# Designing a minibinder for a BURP domain-containing protein

The binder covers a stretch of β-strands on its target, together with adjoining loops and a helical patch. The target is a BURP domain-containing protein from Malus baccata, and the sequence shown may be one domain of it.

Target sequence: MEFRFSKMFAFLTLTTLVAMASHAAAVRQPLPQLSYWNSVLPNTPMPKAFSELVHPGAMKGEERYCATSLESLVDFATSELGSNIRIMSTEVERGVNNDVEQTYTITDGVKVLAEDKVVTCHKMSYPFAVFLCHAIEKTRAYMVPMEGADGTKANAVIICHRDTSKFAPNNWGLSQLHLKPGEGPLCHLLSDGHLTWLREKNLDDQYIVSVA

The starting binder has 67 residues, arranged as an extended N-terminal segment, a helix and three strands joined by loops.

Starting sequence: MKIVIPAVNIDQLLKVLKKFPDEDDDEVHVILPINDNGKTKYLVATVKYDPDDDDYDLSYEIKKGEI

Co-folded model of the target and the binder:
Amino acid sequence: MEFRFSKMFAFLTLTTLVAMASHAAAVRQPLPQLSYWNSVLPNTPMPKAFSELVHPGAMKGEERYCATSLESLVDFATSELGSNIRIMSTEVERGVNNDVEQTYTITDGVKVLAEDKVVTCHKMSYPFAVFLCHAIEKTRAYMVPMEGADGTKANAVIICHRDTSKFAPNNWGLSQLHLKPGEGPLCHLLSDGHLTWLREKNLDDQYIVSVA
Amino acid sequence: MKIVIPAVNIDQLLKVLKKFPDEDDDEVHVILPINDNGKTKYLVATVKYDPDDDDYDLSYEIKKGEI
């Protein structure tokens, strides 16, 4: 082993660590989208629809992230839940024309999918693909099996927020119920095109909630 | 794809809603889309524990799908 080779490795390792630290600090800077807008369009106010994407609000016990790529969507989910995860959505079972609107009856076999933490990604109405993802503690997810009038099977995902104390007072669900934040759990359907990520459990640990 | 729960099946939905509260929950609030004669509306429901009956009482209303 030559002395020059050993010094060269030590130098590269130190230079790499410094470069990584400098790059990490640059990644923590304000969103580059806002800087780009202000540099190109300095006299044009950013519309509220875009400014909310750049500065998403967060509640206590909530991490938020605007994902604009599959990679960033998965990276956020795994950063919050770990690498052993699954994704669920409200959907009609594969192999049927799900453009047909029909009446669905709830069937037996409701499952608890998650009991503590989920990452929910909401599809946003932008000209390009944007998902607003948020990791929420104290949240339960259910899979509710259904059958259509023609025998088509479907699964609805229902999200139950067990702690609403940090919700905005003007939250739509709270407003409809005439409730203040923290006045009990609030459950809602996971809308079409929205996603929930949850930790993969042992299949034997999943349990069925009987309706009878 | 659209999944809608028929208004005629509200009793079946209410049975499912009674299973949502945990043992520590005094009440749970639920908002679900339903189909009423081809129109999408919202079931807004509260499931509340009644200690006198050792059971859950359910109250609900159906609201238009305005946000």

Every structure and every change in binding described here is a computational prediction, unconfirmed by measurement. Each mutant is made from the best design so far, called the reference, and compared with it. Substitutions always refer to the binder.

## The loop after the helix and the neighbouring strands

In the starting binder, Lys19 touches target Val209, Asp22 forms salt bridges with target Arg140 and Arg162, and the Glu66 backbone hydrogen-bonds to target Trp172. Does K19I/D22E/E66K make the modelled association less stable?

No, association is predicted to become more stable, and this mutant becomes the reference. Ile19 lies against target Tyr142, while Glu22 and Lys66 have no lasting contacts. A hydrophobic side chain plausibly suits that aromatic ring, but the three effects cannot be separated.

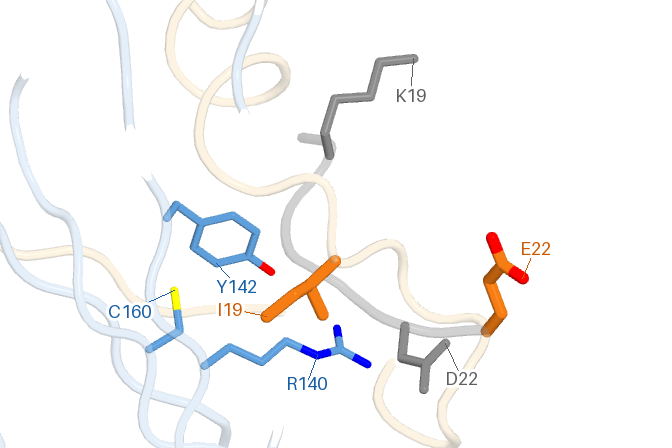
K19I and D22E near target Arg140, Tyr142 and Cys160, with the old binder laid onto the new pose; old side chains are gray, new ones orange and target residues blue. Dashes in these pictures mark polar contacts in a single prediction; the text counts only contacts that most of the models share.

Binder Pro6 touches target Thr103, and Ile19 meets target Tyr142. Binder His29 nestles among target Leu177, Leu179 and Leu186, pairing its backbone with target Pro185 and Cys187. Which is predicted to bind more tightly, P6K/I19P/H29Y or the reference?

The reference is. The mutant cannot be placed reliably, so its contacts offer no explanation. Proline restricts the backbone and tyrosine needs more room than histidine, but any of the substitutions could be responsible.

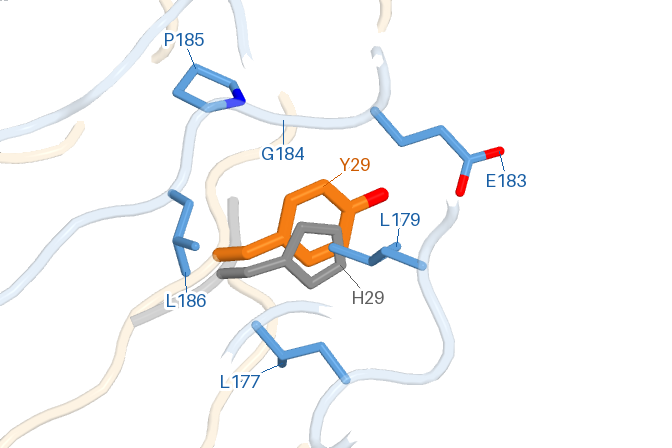
H29Y among target Leu177, Leu179, Pro185 and Leu186.

Binder Ile31 sits against target Trp172, Gly173, Leu177 and Leu186, with a backbone hydrogen bond to target Cys187. Does I31K undermine what the reference already does well?

Yes, it undermines predicted binding, and no dependable pose emerges. The likely reason is that this hydrophobic pocket shields lysine's charge from water without offering an acidic partner.

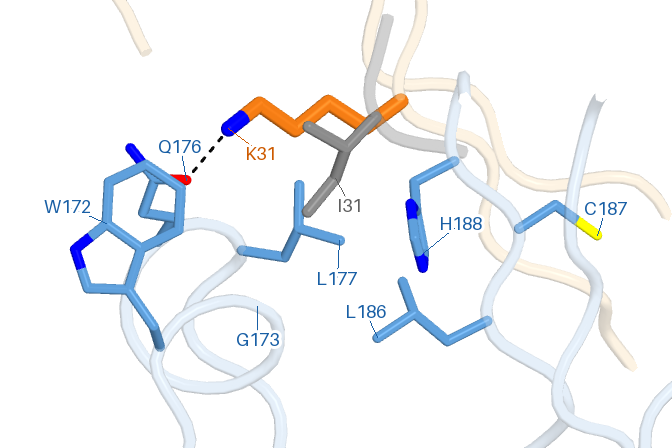
I31K beside target Trp172, Gly173, Leu177, Leu186 and Cys187.

Binder Leu17 has no steady target contact, Pro33 rests on target Leu189, and Val44 meets target Gln176 and Leu177. Can L17H/P33D/V44Y be expected to out-bind the reference?

No, it is predicted to fall far short, and its position on the target is uncertain. A charge beside leucine or a large ring in valine's place could each disturb the fit, and His17 may also contribute.

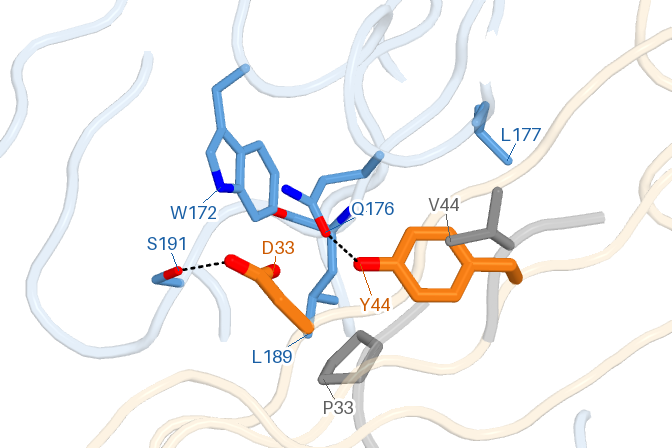
V44Y and P33D with target Trp172, Gln176, Leu177 and Leu189.

## The loops and the sheet

Binder Glu23, in the loop after the helix, makes no lasting contact with the target. Does E23W make the modelled association less stable?

No, the computed association becomes far more stable, and E23W is carried forward. Trp23 lies against target Arg140, Cys160, Arg162 and Pro185. Its broad ring probably suits this site because it can cover proline and cysteine while interacting with the flat, charged ends of arginines. Elsewhere, binder Leu13 and Leu17 gain contacts with target Ile106 and Tyr142 respectively, while binder Ile3 leaves target Met146.

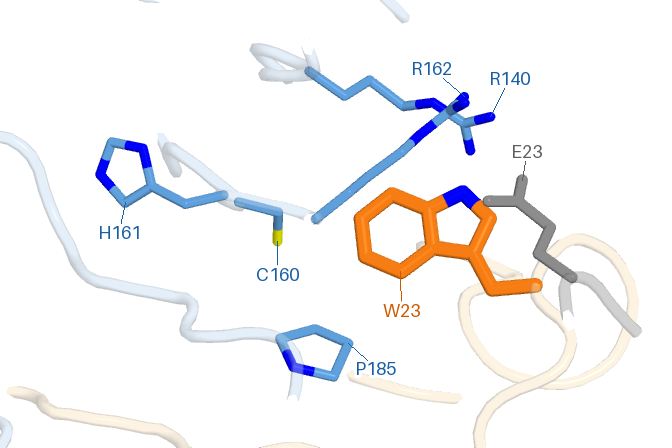
E23W near target Arg140, Cys160, Arg162 and Pro185.

Binder Trp23 now occupies that site, Asn35 hydrogen-bonds to target Glu101, and Lys66 touches target Trp172. Between W23E/N35D/K66E and the reference, which has the tighter predicted binding?

The reference, by a wide margin. None of the new residues holds a contact, and the binder shifts, bringing its Phe20 against target Tyr142 and Cys160. Given the effect of E23W alone, losing tryptophan probably explains much of the decline. Opposite charge near the arginines seems a poor replacement for the ring.

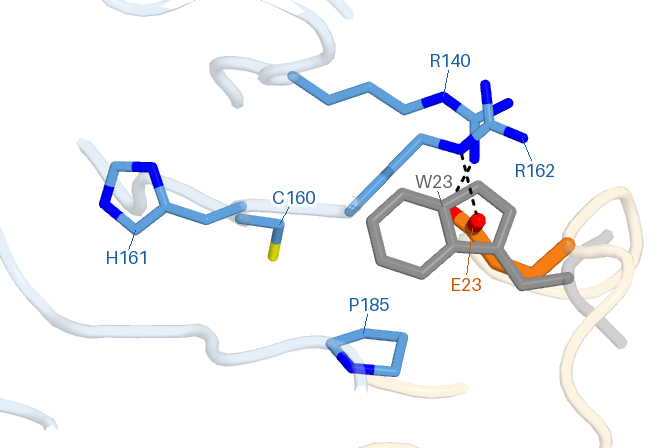
W23E near target Arg140, Cys160, Arg162 and Pro185.

Binder Ala45 only grazes target Leu177, Lys64 brushes target Trp172, and Ile67 has no consistent partner. Does A45V/K64L/I67A undermine the reference's modelled hold on the target?

Yes, severely, and the mutant has no trustworthy pose. The sparse original contacts do not explain so large a loss. Valine might crowd the binder's own fold, but that is conjecture.

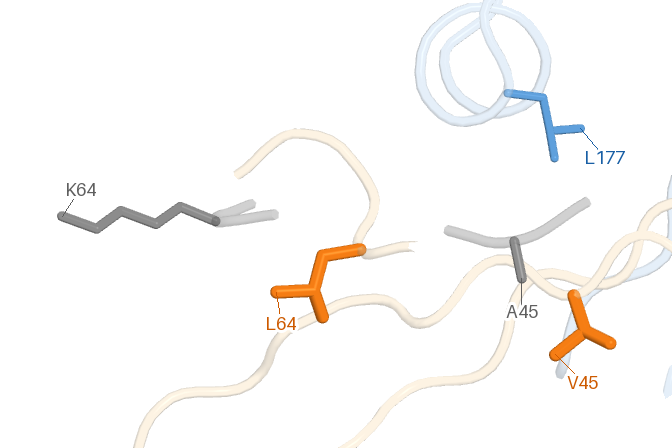
A45V and K64L with target Leu177.

Binder Ile19 lies against target Tyr142 and Cys160. Can I19L, which only moves a branch of the side chain, out-bind the reference in the model?

No, its predicted binding falls far short. Leu19 contacts target Val209 instead, as the original lysine did. Binder Leu17 loses its backbone hydrogen bond to target Tyr142, although binder His29 gains contact with target Pro185. Isoleucine's branch next to the backbone may help seat this loop, so hydrophobicity alone appears insufficient.

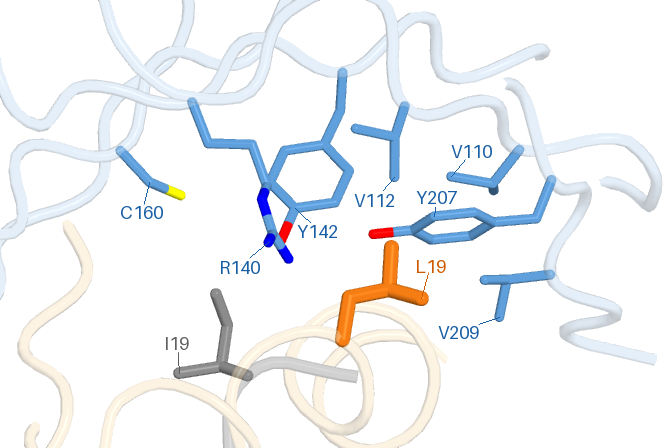
I19L with target Arg140, Tyr142, Cys160 and Val209.

Binder Gln12 and Glu27 make glancing contact with target Ile106 and Pro185 respectively, and Asn35 hydrogen-bonds to target Glu101. Does Q12K/E27V/N35L make the computed association less stable?

No, it is predicted to be more stable, and all three substitutions join the reference. In a shifted pose, Lys12 rests on target Ile106, Val27 skims target residues 183 to 185, and Leu35 just reaches target Glu101. Binder Leu17 gains a backbone hydrogen bond to target Arg140, and binder Ile19 trades target Tyr142 for Cys187. The benefit may come from this overall reseating, with no single substitution identifiable as its cause.

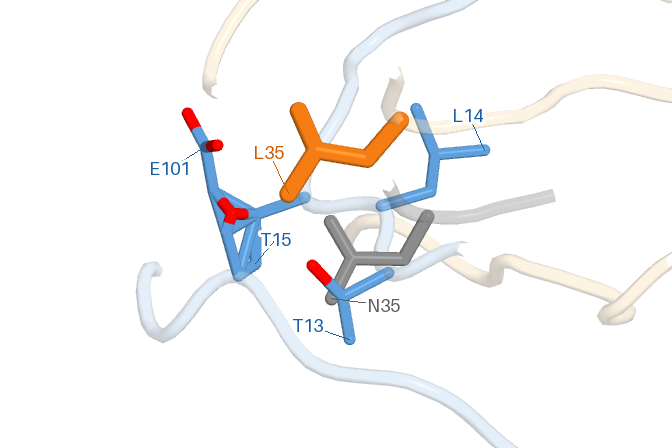
N35L near target Thr13, Leu14, Thr15 and Glu101.

## The N-terminal segment, the helix and the strands

Binder Val4 touches target Gln102 and pairs its backbone with target Tyr104. Binder Leu35 and Ala45 lightly brush target Glu101 and Leu177 respectively. Which is expected to bind more tightly, V4A/L35K/A45I or the reference?

The reference, by far, and the mutant has no convincing placement. Alanine may support the extended backbone less well than valine. Enlarging Ala45 again accompanies a large loss, though again alongside other substitutions.

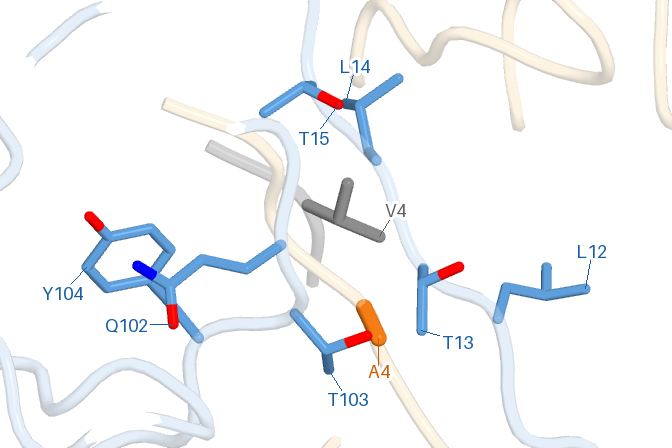
V4A near target Gln102, Thr103 and Tyr104, with the mutant laid onto the earlier design's pose.

Binder Pro6 rests against target Thr103. Does P6K on its own undermine what the reference does well?

Yes, predicted binding is much weaker. Lys6 still touches target Thr103 and even adds a backbone hydrogen bond to target Tyr104, but binder Leu17 loses its bond to target Arg140. Proline's rigidity may position the segment leading into the helix, a benefit that an extra hydrogen bond would not replace.

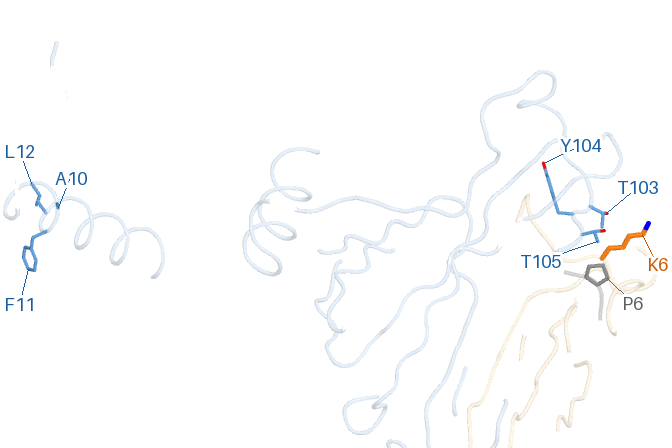
P6K beside target Thr103, Tyr104 and Thr105.

Binder Lys12 lies on target Ile106, and Leu14 has no steady target contact. Binder Tyr42 touches target Trp172 and Gln176, hydrogen-bonding to the latter. Can K12R/L14Q/Y42E be expected to out-bind the reference?

No, it is computed to fall far short. The pose shifts: Arg12 only grazes target Val211 and Ala212, Gln14 remains unengaged, and Glu42 keeps target Trp172 but loses Gln176. Binder Leu13 and Val16 leave their former partners, target Ile106 and Val110. Both the displaced helix and the missing tyrosine could contribute.

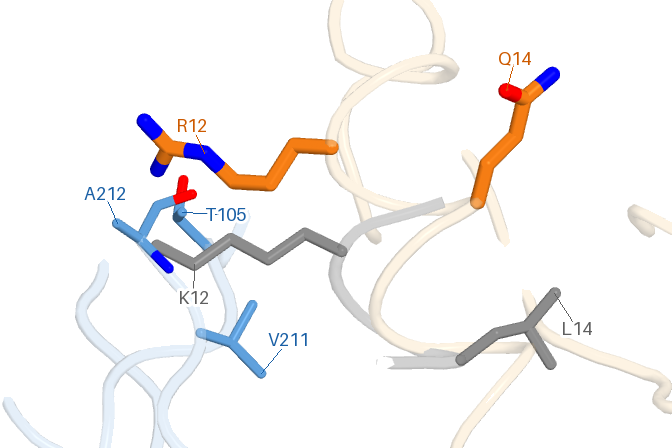
K12R and L14Q with target Thr105, Val211 and Ala212, the old binder laid onto the new pose.

Binder Asp25 touches target Pro185, Pro33 meets target Leu189, and Ile34 has no lasting target contact. Does D25E/P33D/I34Y make the modelled association less stable?

Yes, far less stable, with no reliable pose to inspect. Both mutants containing P33D fare badly, which fits a cost for putting charge beside target Leu189, but neither isolates that substitution.

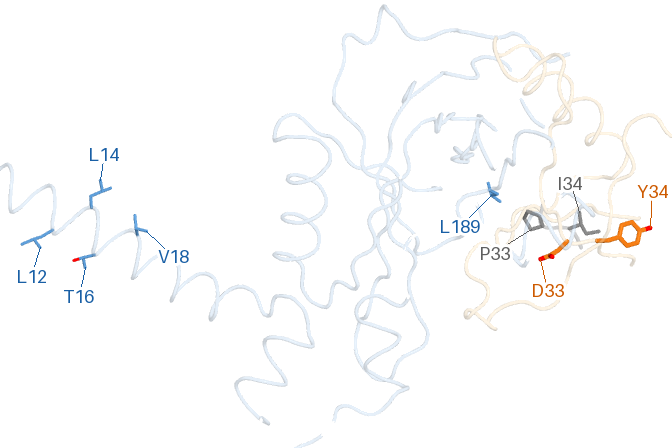
P33D and I34Y with target Leu12, Leu14, Val18 and Leu189.

Binder Val4 contacts target Gln102 while its backbone bonds to target Tyr104. Compare V4K with the reference: which is predicted to bind more tightly?

The reference is. Lys4 keeps the backbone bond, adds another to target Gln102 and forms a salt bridge with target Glu101, yet binder Leu17 loses its bond to target Arg140. Surface salt bridges often yield little because water competes for both charges, and valine's preference for an extended backbone may matter more here.

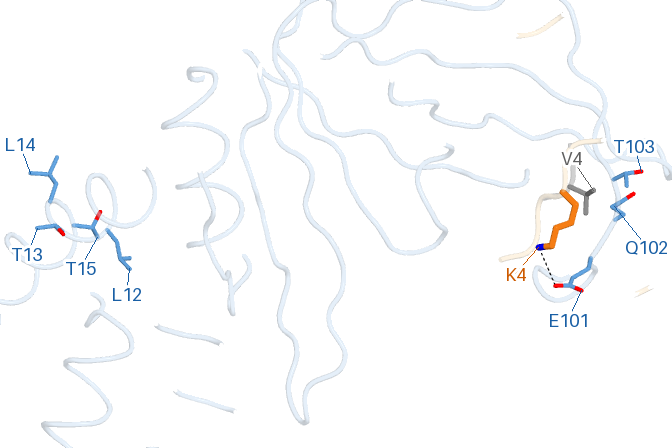
V4K near target Glu101, Gln102 and Thr103.

Binder Ile5 leans on target Met146. Does I5V undermine the reference's modelled binding?

No, it is predicted to keep pace, and the reference retains Ile5. Val5 reaches the same methionine, suggesting that either branched hydrophobic side chain suffices and that isoleucine's extra carbon adds little.

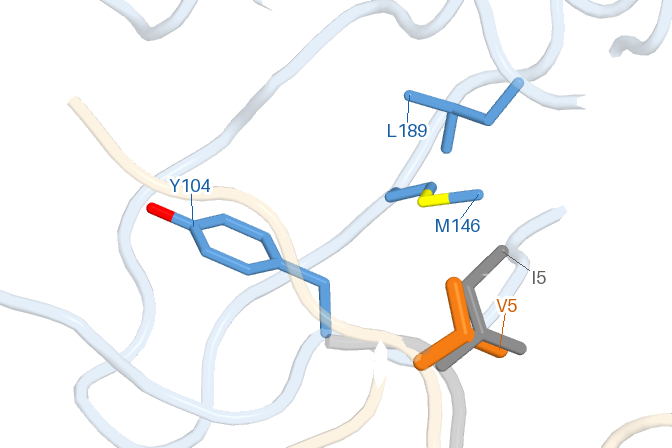
I5V with target Tyr104, Met146 and Leu189.

Binder Leu35 makes only marginal contact with target Glu101. Can L35E out-bind the reference in the model?

No, its predicted binding falls short. Glu35 brushes target Thr103 instead, and the bond from binder Leu17 to target Arg140 disappears again. Repulsion from the similarly charged target Glu101 is a plausible cause.

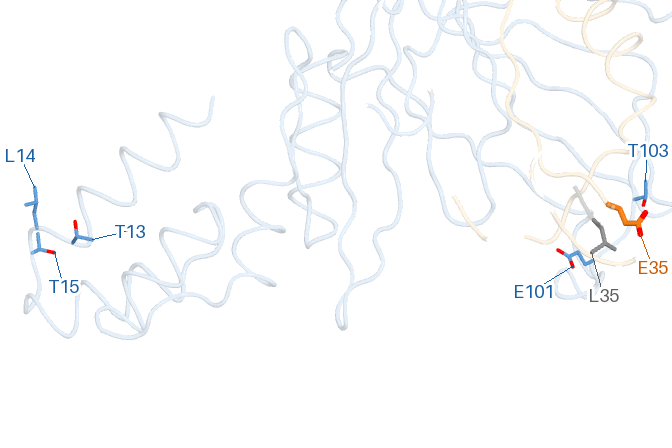
L35E near target Thr13, Leu14, Glu101 and Thr103.

Binder Trp23 covers target Arg140, Cys160, Arg162 and Pro185, while binder Ile31 meets target Trp172, Gly173, Leu177 and Leu186. Binder Tyr60 has no steady target contact. Does W23L/I31V/Y60F make the computed association less stable?

Yes, it is predicted to be far less stable. Leu23 retains only target Pro185, Val31 keeps only target Trp172 and the backbone bond to Cys187, and Phe60 stays unengaged. The binder shifts, and its Leu17 loses the bonds to target Arg140 and Tyr142. The smaller side chains probably underfill both sites, though their separate costs are unknown.

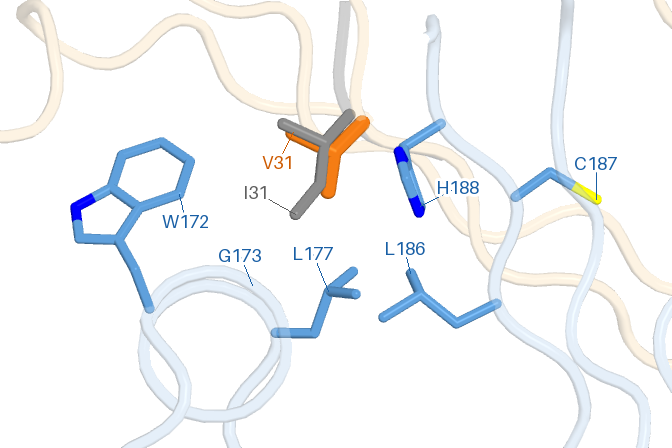
I31V beside target Trp172, Gly173, Leu177, Leu186 and Cys187.

## The whole interface

The best design carries Q12K/K19I/D22E/E23W/E27V/N35L/E66K. It is predicted to bind far better than the starting design, and its interface is modelled with confidence.

Final sequence: MKIVIPAVNIDKLLKVLKIFPEWDDDVVHVILPILDNGKTKYLVATVKYDPDDDDYDLSYEIKKGKI

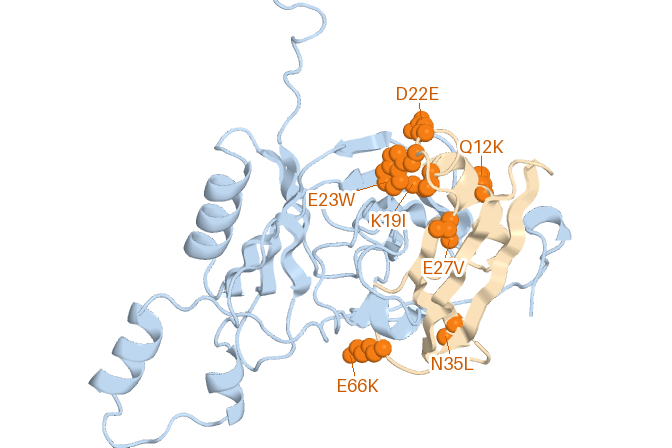
The final complex, with the target pale blue, the binder pale orange and side chains that differ from the start shown as orange spheres.

The predictions favor a binder that pairs its backbone with the target in two places: position 4 with target Tyr104, and positions 29 and 31 with target Pro185 and Cys187. Single substitutions support a broad aromatic tryptophan at binder position 23, against target Arg140, Cys160, Arg162 and Pro185, and hydrophobic isoleucine at 31, beside target Trp172 and Leu177. They also favor β-branched Ile19 and Val4 and rigid Pro6, while position 5 accepts isoleucine or valine.

Binder His29, Pro33, Tyr42, Val44 and a small Ala45 look worth keeping, although that evidence comes only from combined substitutions. The backbone bonds from binder Leu17 to target Arg140 and Tyr142 are useful signs of fit, since several mutants with weaker predicted binding lose one or both.

The predictions argue against lysine at binder positions 4, 6 or 31, glutamate at 35, leucine at 19, and shrinking Trp23. They favor filled pockets and a well-seated backbone over extra polar contacts gained at their expense.